Side-chain preferences of a nanobody modelled against a bacterial DUF2442 protein

An aspartate in a loop of the target, a bacterial DUF2442 domain-containing protein, gathers hydrogen bonds from the CDR3 of the starting nanobody. The site around it combines further acidic residues, aromatic side chains and a helix bearing an arginine. All structures and binding changes described here are computed, reflecting how a predictive model judges each interface, and none is measured.

The target sequence is: MIIIDGICYADNFKKVLEVTSVSALDDYQLRVTFSTNEIKIFDFKPLLIYPAFVHLKDPVLFVNCYVDTDFGAVCWDENTDIATERLYQDGYAE

The starting nanobody is: QVQLVESGGGLVQAGGSLRLSCAASGRTFIIYAMAWFRQAPGKEREFVAAVSYNGRTYYADSVKGRFTISRDNAKNTVFLQMNSLKPEDTAVYYCAASFSHRGIRDEANIDYWGQGTQVTVSS

The predicted pose of the binder on its target:
Amino acid sequence: MIIIDGICYADNFKKVLEVTSVSALDDYQLRVTFSTNEIKIFDFKPLLIYPAFVHLKDPVLFVNCYVDTDFGAVCWDENTDIATERLYQDGYAE
Amino acid sequence: QVQLVESGGGLVQAGGSLRLSCAASGRTFIIYAMAWFRQAPGKEREFVAAVSYNGRTYYADSVKGRFTISRDNAKNTVFLQMNSLKPEDTAVYYCAASFSHRGIRDEANIDYWGQGTQVTVSS
Repeated sequence: MIIIDGICYADNFKKVLEVTSVSALDDYQLRVTFSTNEIKIFDFKPLLIYPAFVHLKDPVLFVNCYVDTDFGAVCWDENTDIATERLYQDGYAE
Repeated sequence: QVQLVESGGGLVQAGGSLRLSCAASGRTFIIYAMAWFRQAPGKEREFVAAVSYNGRTYYADSVKGRFTISRDNAKNTVFLQMNSLKPEDTAVYYCAASFSHRGIRDEANIDYWGQGTQVTVSS
């Protein structure tokens, strides 16, 4: 069981919580559907300052996000992905 | 923002063991991939070991079988257990974090670095 910001998750939360679909929206927003059938909007803009993500400022690269079937996580390329828990915790319900 | 503070370095004889710790402050580090890098005198910094947010581990070939990386997400701490140490393992060891676990092996993708802790292995 993992507690993040006062929210309690199942013991295997990382193993069972996956992204099932993702699409890029305007202004570096992501629309993310989770294995729980929840849909959340995630604001990616604040992350574009980090070395891991700075190349995604190019909107052609940003919009090419996809789900990695091995991890159930949002990816952009061989070296770029983001934790599913981050998208879930910091996303807003649609 | 997160700050990374390494500890556990020191002097050890060849064949010995050390356990490095890296404490993360700030946000919970469950969202980070965590890694250890090292830099020997006169050499480039190189990847040693990583643990992704979902617990998968990765090791450089030179340390595989001797080093074990682990994380305690409740304590925001990552560990490197170093066994069967060799003089070639002498280096400054750096804790590192990235938002991207795919990119964790490439130092260009590291978002946060620790200050480093010295490990010296004497023959």

Numbering is sequential along each chain and follows no antibody scheme. Each mutant makes one replacement in the template, meaning the best binder design up to that point.

The replacement p.His101Phe alters a CDR3 histidine that lies against target Phe71 and Asp81 and hydrogen-bonds to the latter through both side chain and backbone. Its predicted effect on binding is strongly positive, and it enters the template. Phe101 retains only the backbone bond, and binder Asp111 loses its bond to target Ala52. The contacts do not explain the gain, although the new ring might favor a useful loop conformation.

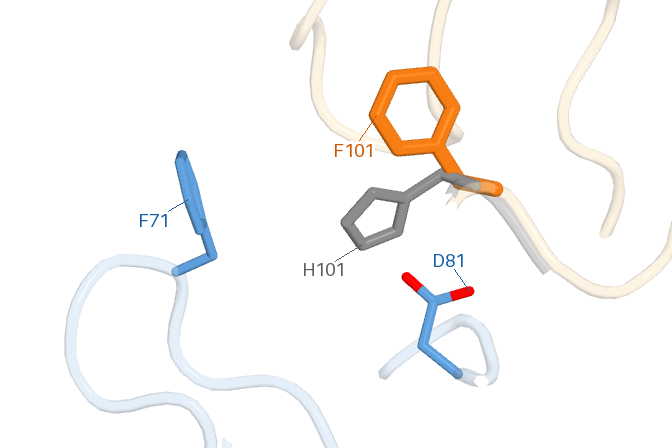
The site of p.His101Phe, with the old side chain gray, the new one orange, and target Phe71 and Asp81 blue. In every panel, a dashed line is a polar contact in that particular model; the text follows the consensus of the predictions, so the two can differ.

In p.Tyr112Phe, a CDR3 tyrosine that only grazes target Tyr50 loses its hydroxyl. The mutant is predicted to bind more strongly than the template and takes its place. Phe112 rests against Tyr50, and binder Asp111 regains its bond to the target Ala52 backbone. The less polar ring probably settles more easily beside its aromatic partner.

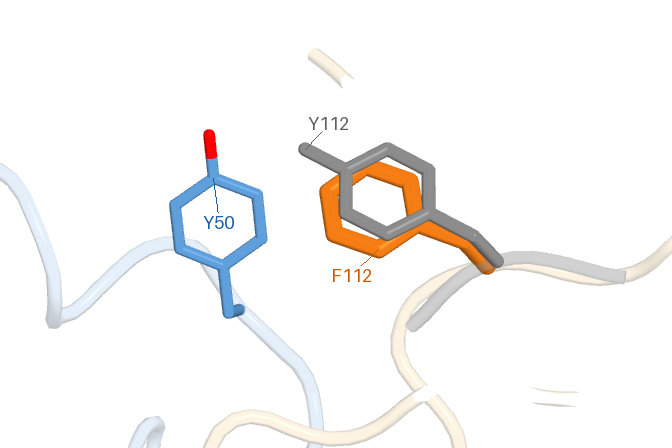
The replacement p.Tyr112Phe beside target Tyr50.

The mutant p.Ser100Ile changes a CDR3 serine that hydrogen-bonds to the backbones of target Asn79 and Asp81 and to the Asp81 side chain. Per the model, it probably impairs recognition severely and is set aside. Isoleucine touches target Ala52, Phe53 and Asp81 but makes none of those bonds. Nonpolar contact seems a poor substitute for the hydroxyl, even with new contacts from CDR2.

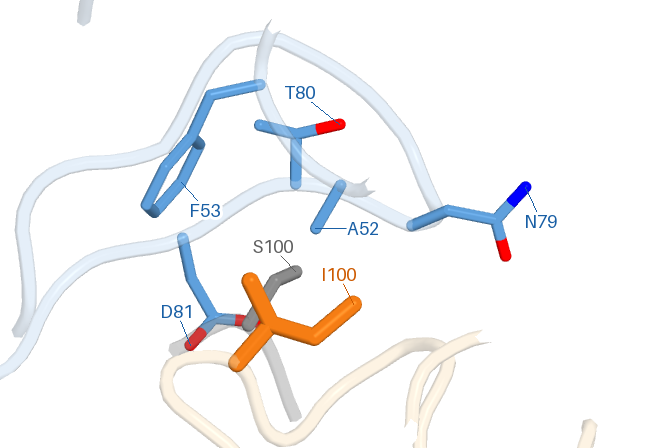
The replacement p.Ser100Ile with target Ala52, Phe53, Asn79 and Asp81.

With p.Phe112Val, a short branched side chain replaces the ring resting on target Tyr50. This seems to hurt predicted binding greatly, so Phe112 stays. Valine finds no stable contact, and binder Asp111 lets go of target Tyr50 and Ala52. The ring may both supply reach and hold this end of CDR3 in position.

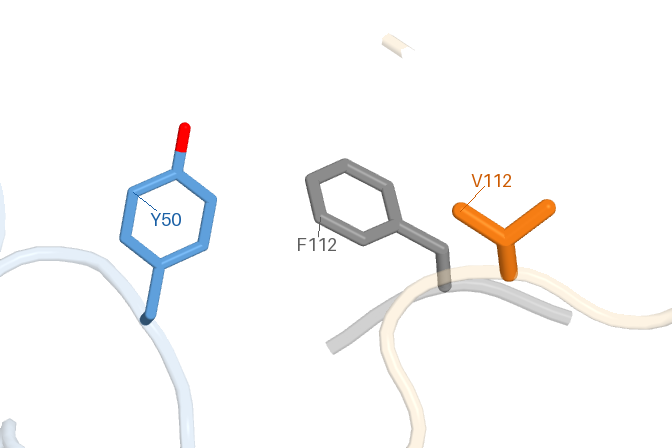
The replacement p.Phe112Val beside target Tyr50.

The replacement p.Gly103Leu adds a side chain where the CDR3 backbone hydrogen-bonds to the backbone of target Asn79. The mutant is dropped, as it is expected to bind far worse. The model cannot place it reliably, so its contacts are unknown, but leucine may crowd the target loop or disfavor a turn that glycine permits.

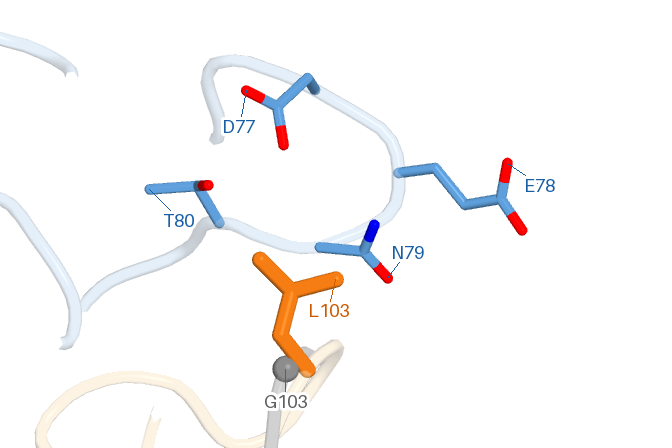
The mutant p.Gly103Leu laid onto the template's pose, near target Asp77 to Thr80.

In CDR2, p.Arg56Lys exchanges an arginine leaning on target Phe71 for another basic residue. The computed effect on binding is negative, and arginine is retained. Lysine still meets Phe71, while binder Arg102 loses touch with target Thr80. These small differences offer no clear explanation.

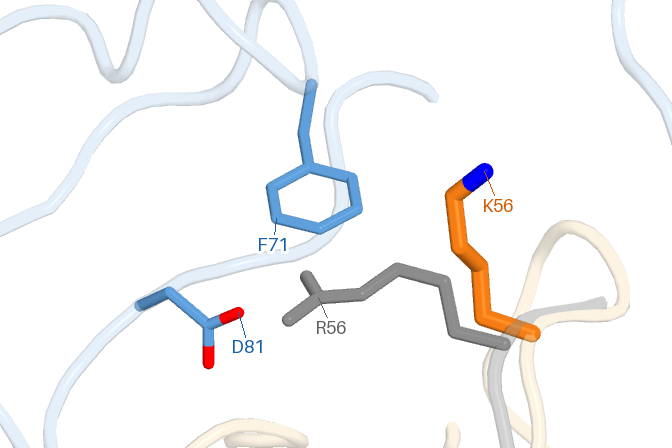
The replacement p.Arg56Lys with target Phe71 and Asp81.

The mutant p.Tyr53Glu alters a CDR2 tyrosine that hydrogen-bonds to target Asp81 and lies against Ile82 and Ala83. It is predicted to bind much less strongly than the template, which stands. Glutamate keeps the Ala83 contact and bonds to the target Thr84 backbone, but gives up Asp81 and Ile82. Losing the ring and bringing negative charge to an acidic surface may both contribute.

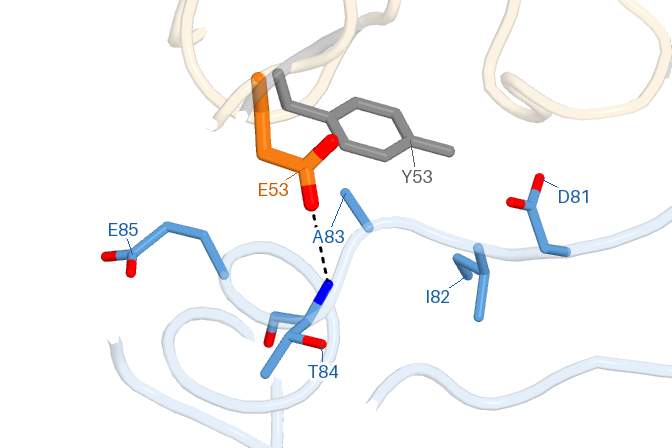
The replacement p.Tyr53Glu along target Asp81 to Glu85.

In p.Ser98Tyr, a large aromatic residue replaces a CDR3 serine in marginal contact with target Ala52. According to the model, recognition probably suffers badly, and the serine stays. No dependable arrangement of the complex emerges. A lack of room at the base of the loop is one plausible cause.

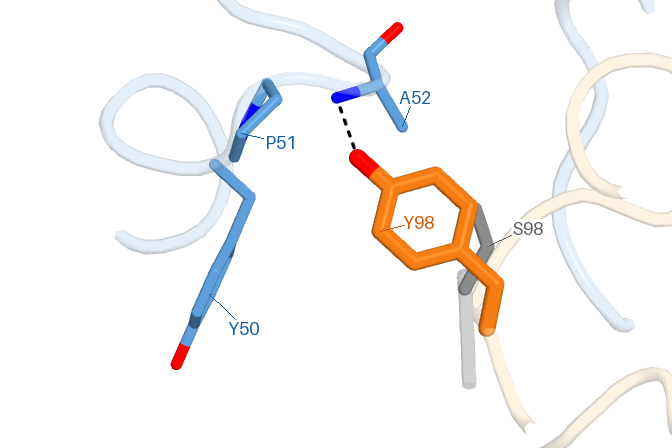
The replacement p.Ser98Tyr near target Tyr50, Pro51 and Ala52.

The replacement p.Arg102Leu removes a CDR3 arginine that forms a salt bridge with target Asp68, hydrogen-bonds to Tyr66 and the Asp77 backbone, and lies along Cys75 and Glu78 to Asp81. It seems not to matter for predicted binding, and the template is unchanged. Leucine still touches target Glu78, Asn79 and Asp81 and preserves this position's backbone bond to Asp81. The arginine's polar contacts may do little more than repay the cost of shedding water.

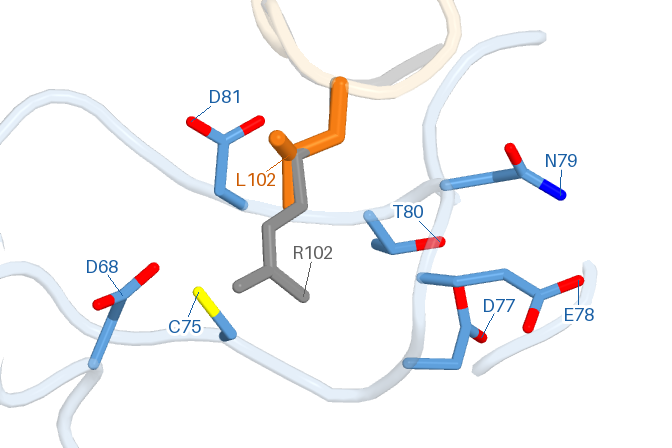
The replacement p.Arg102Leu with target Asp68, Cys75 and Asp77 to Asp81.

In CDR1, p.Arg27Thr replaces an arginine that pairs with target Asp90 but also sits near the positive charge of target Arg86. The prediction is no gain and no loss, so it is not adopted. Threonine makes no lasting contact. Possibly an attraction and a repulsion disappear together and roughly cancel.

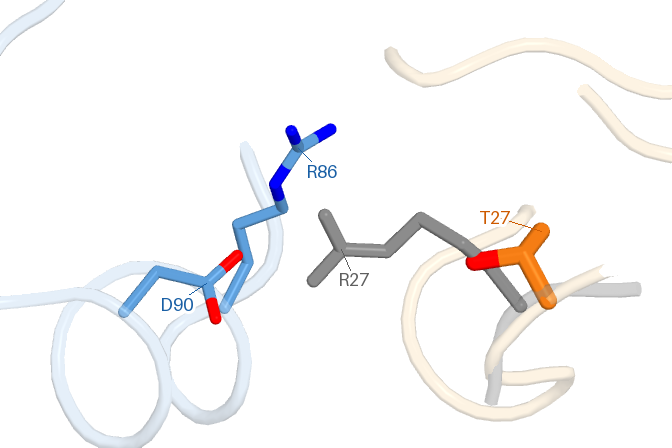
The replacement p.Arg27Thr with target Arg86 and Asp90.

The mutant p.Phe99Met puts a flexible chain in place of the CDR3 ring that meets target Tyr50 and Phe53. Its modelled effect on binding is strongly negative, and Phe99 remains. Methionine reaches both residues and target Leu47 too, yet binder Tyr53, Asp111 and Phe112 all lose interactions. A rigid ring may organize the surrounding interface in a way that hydrophobicity alone cannot.

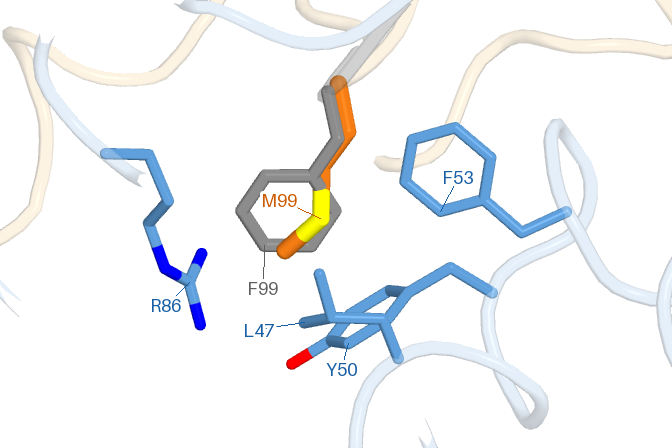
The replacement p.Phe99Met with target Leu47, Tyr50, Phe53 and Arg86.

With p.Asp111Asn, the charge is taken from a CDR3 residue that contacts target Tyr50 and bonds to the Ala52 backbone. The mutant is expected to bind about as strongly as the template, which is kept. Asparagine only brushes Tyr50, and binder Phe112 loses that contact, but binder Asn109 takes over the bond to Ala52. This and other new contacts may offset the losses.

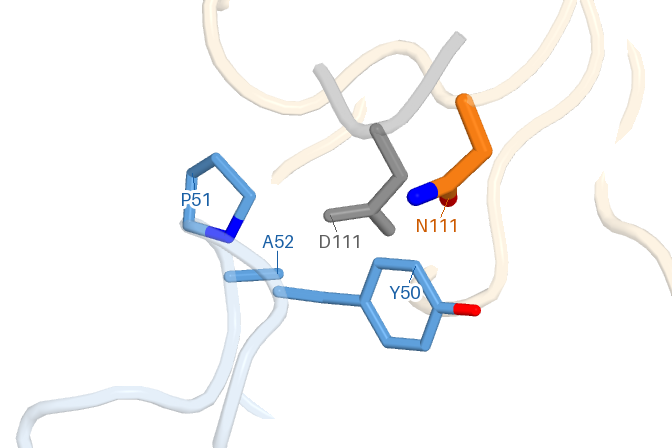
The replacement p.Asp111Asn near target Tyr50, Pro51 and Ala52.

The replacement p.Gly103Ala adds a methyl group to the glycine bonded to the target Asn79 backbone. Per the model, it probably weakens recognition greatly and is discarded. That bond survives, but binder Ser100 loses its own bond to Asn79, and binder Asp111 and Phe112 also lose interactions. Together with the leucine result, this suggests that the loop depends on glycine's small size or backbone freedom.

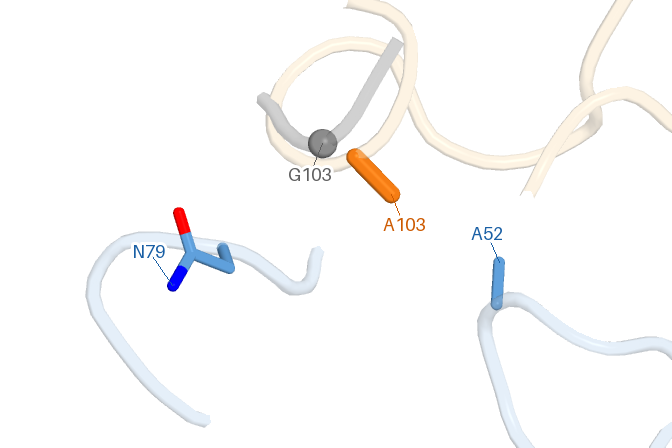
The replacement p.Gly103Ala with target Ala52 and Asn79.

In p.Ser100Gly, the serine that hydrogen-bonds to target Asn79 and Asp81 loses its side chain. This appears to hurt modelled binding severely, and serine is kept. Glycine merely skims target Phe53 and Asp81, without the bonds. Since a smaller residue and the larger isoleucine both fare poorly, the missing hydroxyl is the likely common cause.

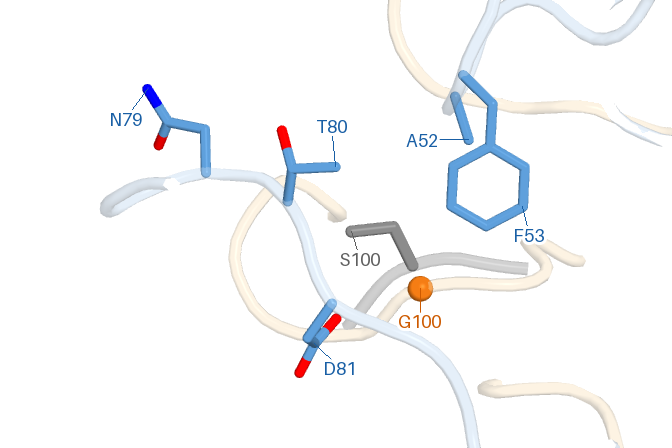
The replacement p.Ser100Gly with target Phe53, Asn79 and Asp81.

The mutant p.Phe29Asp places an acid at a CDR1 position with no persistent target contact. It is predicted to bind better and is kept as the new template. Asp29 forms a salt bridge with target Arg86, despite the nearby negative charge of Asp90. Binder Ile30 gains contact with target Arg86 and Gln89, and binder Tyr32 with target Asp81, while binder Ile31 and Tyr53 give up earlier contacts. The charge pair probably helps, although the wider rearrangement may share the credit.

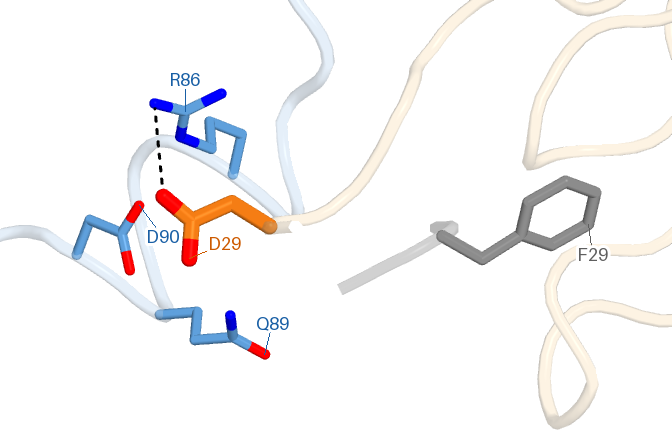
The replacement p.Phe29Asp, with the old binder laid onto the new pose near target Arg86, Gln89 and Asp90.

With p.Ser100Arg, a long basic chain replaces the serine, which now touches target Phe53 besides bonding to Asn79 and Asp81. The computed effect on binding is strongly negative, and the template stands. Arginine contacts target Ala52 and Thr80 and bonds to the Asn79 backbone, but the Asp81 bonds vanish, the binder shifts and CDR1 loses contacts with the target helix. Fit appears to matter more here than complementary charge.

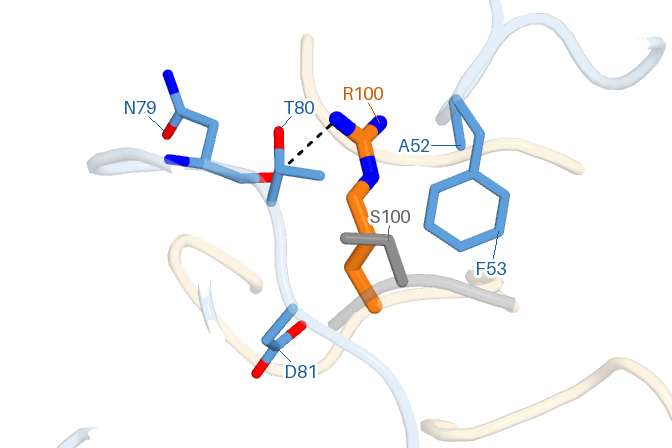
The replacement p.Ser100Arg with target Ala52, Asn79, Thr80 and Asp81.

The replacement p.Tyr53Arg changes the CDR2 tyrosine, which in this template rests on target Glu85. The mutant is predicted to bind less strongly and is not carried forward. Arginine scarcely reaches Glu85, and the salt bridge between binder Asp29 and target Arg86 is lost. As neither charge suits this position, the neutral ring probably helps to seat the neighboring loops.

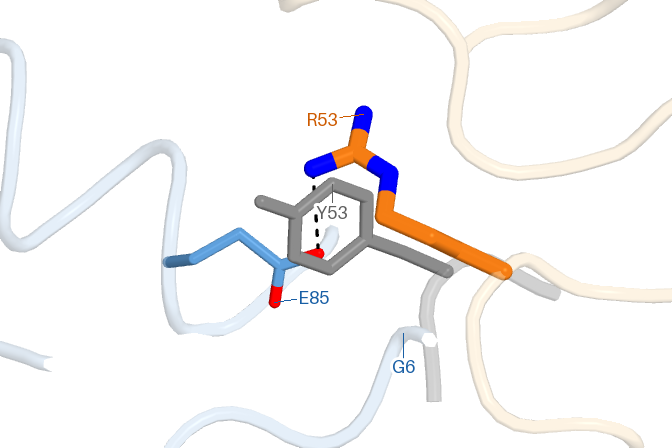
The replacement p.Tyr53Arg with target Gly6 and Glu85.

In p.Arg56Asn, a short amide replaces the arginine that lies on target Phe71 and now also pairs with Asp81. Per the model, it probably leaves recognition intact, and the template is unchanged. Asparagine lacks the salt bridge and hardly meets Phe71, while binder Asp111 gains contact with target Pro51. Positive charge here thus seems dispensable, and the penalty for lysine in an earlier template remains unexplained.

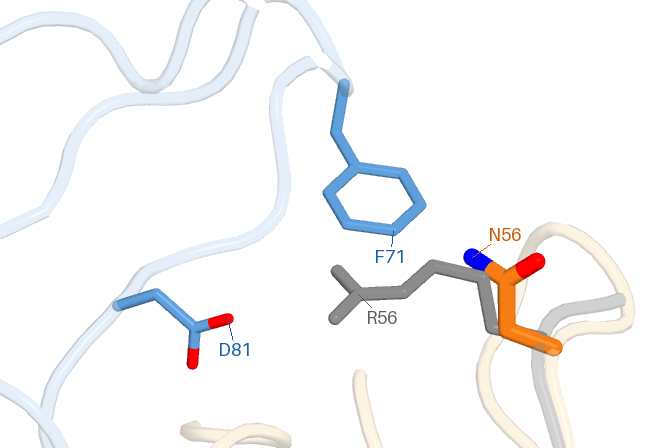
The replacement p.Arg56Asn with target Phe71 and Asp81.

The mutant p.Phe101His restores histidine where phenylalanine makes only a backbone bond to target Asp81. This seems to hurt predicted binding greatly, so Phe101 stays. Histidine recovers its contacts with target Phe71 and Asp81, but binder Asp29 parts from target Arg86. That loss cannot be the whole reason, because phenylalanine is also preferred in the design without Asp29.

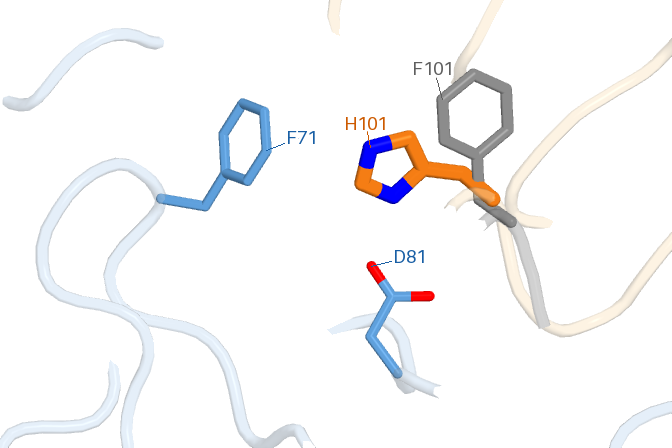
The replacement p.Phe101His with target Phe71 and Asp81.

The best design overall is p.Phe29Asp + p.His101Phe + p.Tyr112Phe, which has a confidently modelled interface and is predicted to bind far better than the starting nanobody.

Its sequence is: QVQLVESGGGLVQAGGSLRLSCAASGRTDIIYAMAWFRQAPGKEREFVAAVSYNGRTYYADSVKGRFTISRDNAKNTVFLQMNSLKPEDTAVYYCAASFSFRGIRDEANIDFWGQGTQVTVSS

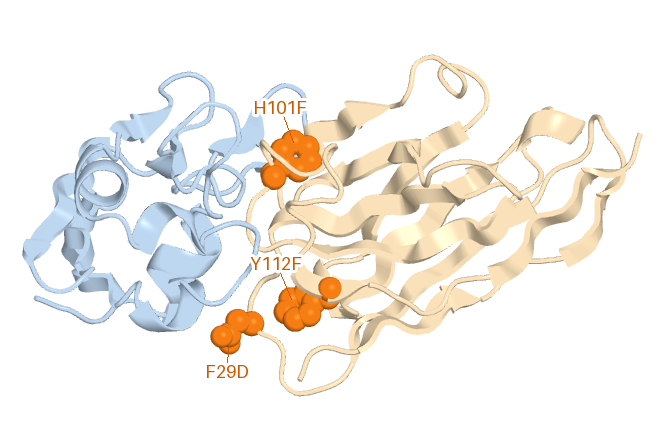
The final complex, with the target pale blue, the binder pale orange and the side chains that differ from the start as orange spheres.

Against this target, the predictions favor a CDR3 that fits closely along the loop from Asn79 to Asp81. The binder is best served by serine's small hydroxyl at position 100, phenylalanine over histidine at 101 and glycine at 103. Phenylalanines at binder positions 99 and 112 suit the aromatic patch around target Tyr50 and Phe53. Outside CDR3, the predictions favor tyrosine at 53 and an aspartate at 29 facing target Arg86.

They disfavor tyrosine's bulk at binder position 98, added bulk at 100 or 103, loss of the hydroxyl at 100, loss of the ring at 99 or 112, either charge at 53, and lysine at 56. Binder Arg27, Arg56, Arg102 and Asp111 each tolerate an uncharged replacement when tested singly, so a salt bridge or a wealth of contacts does not by itself show that predicted binding depends on a side chain.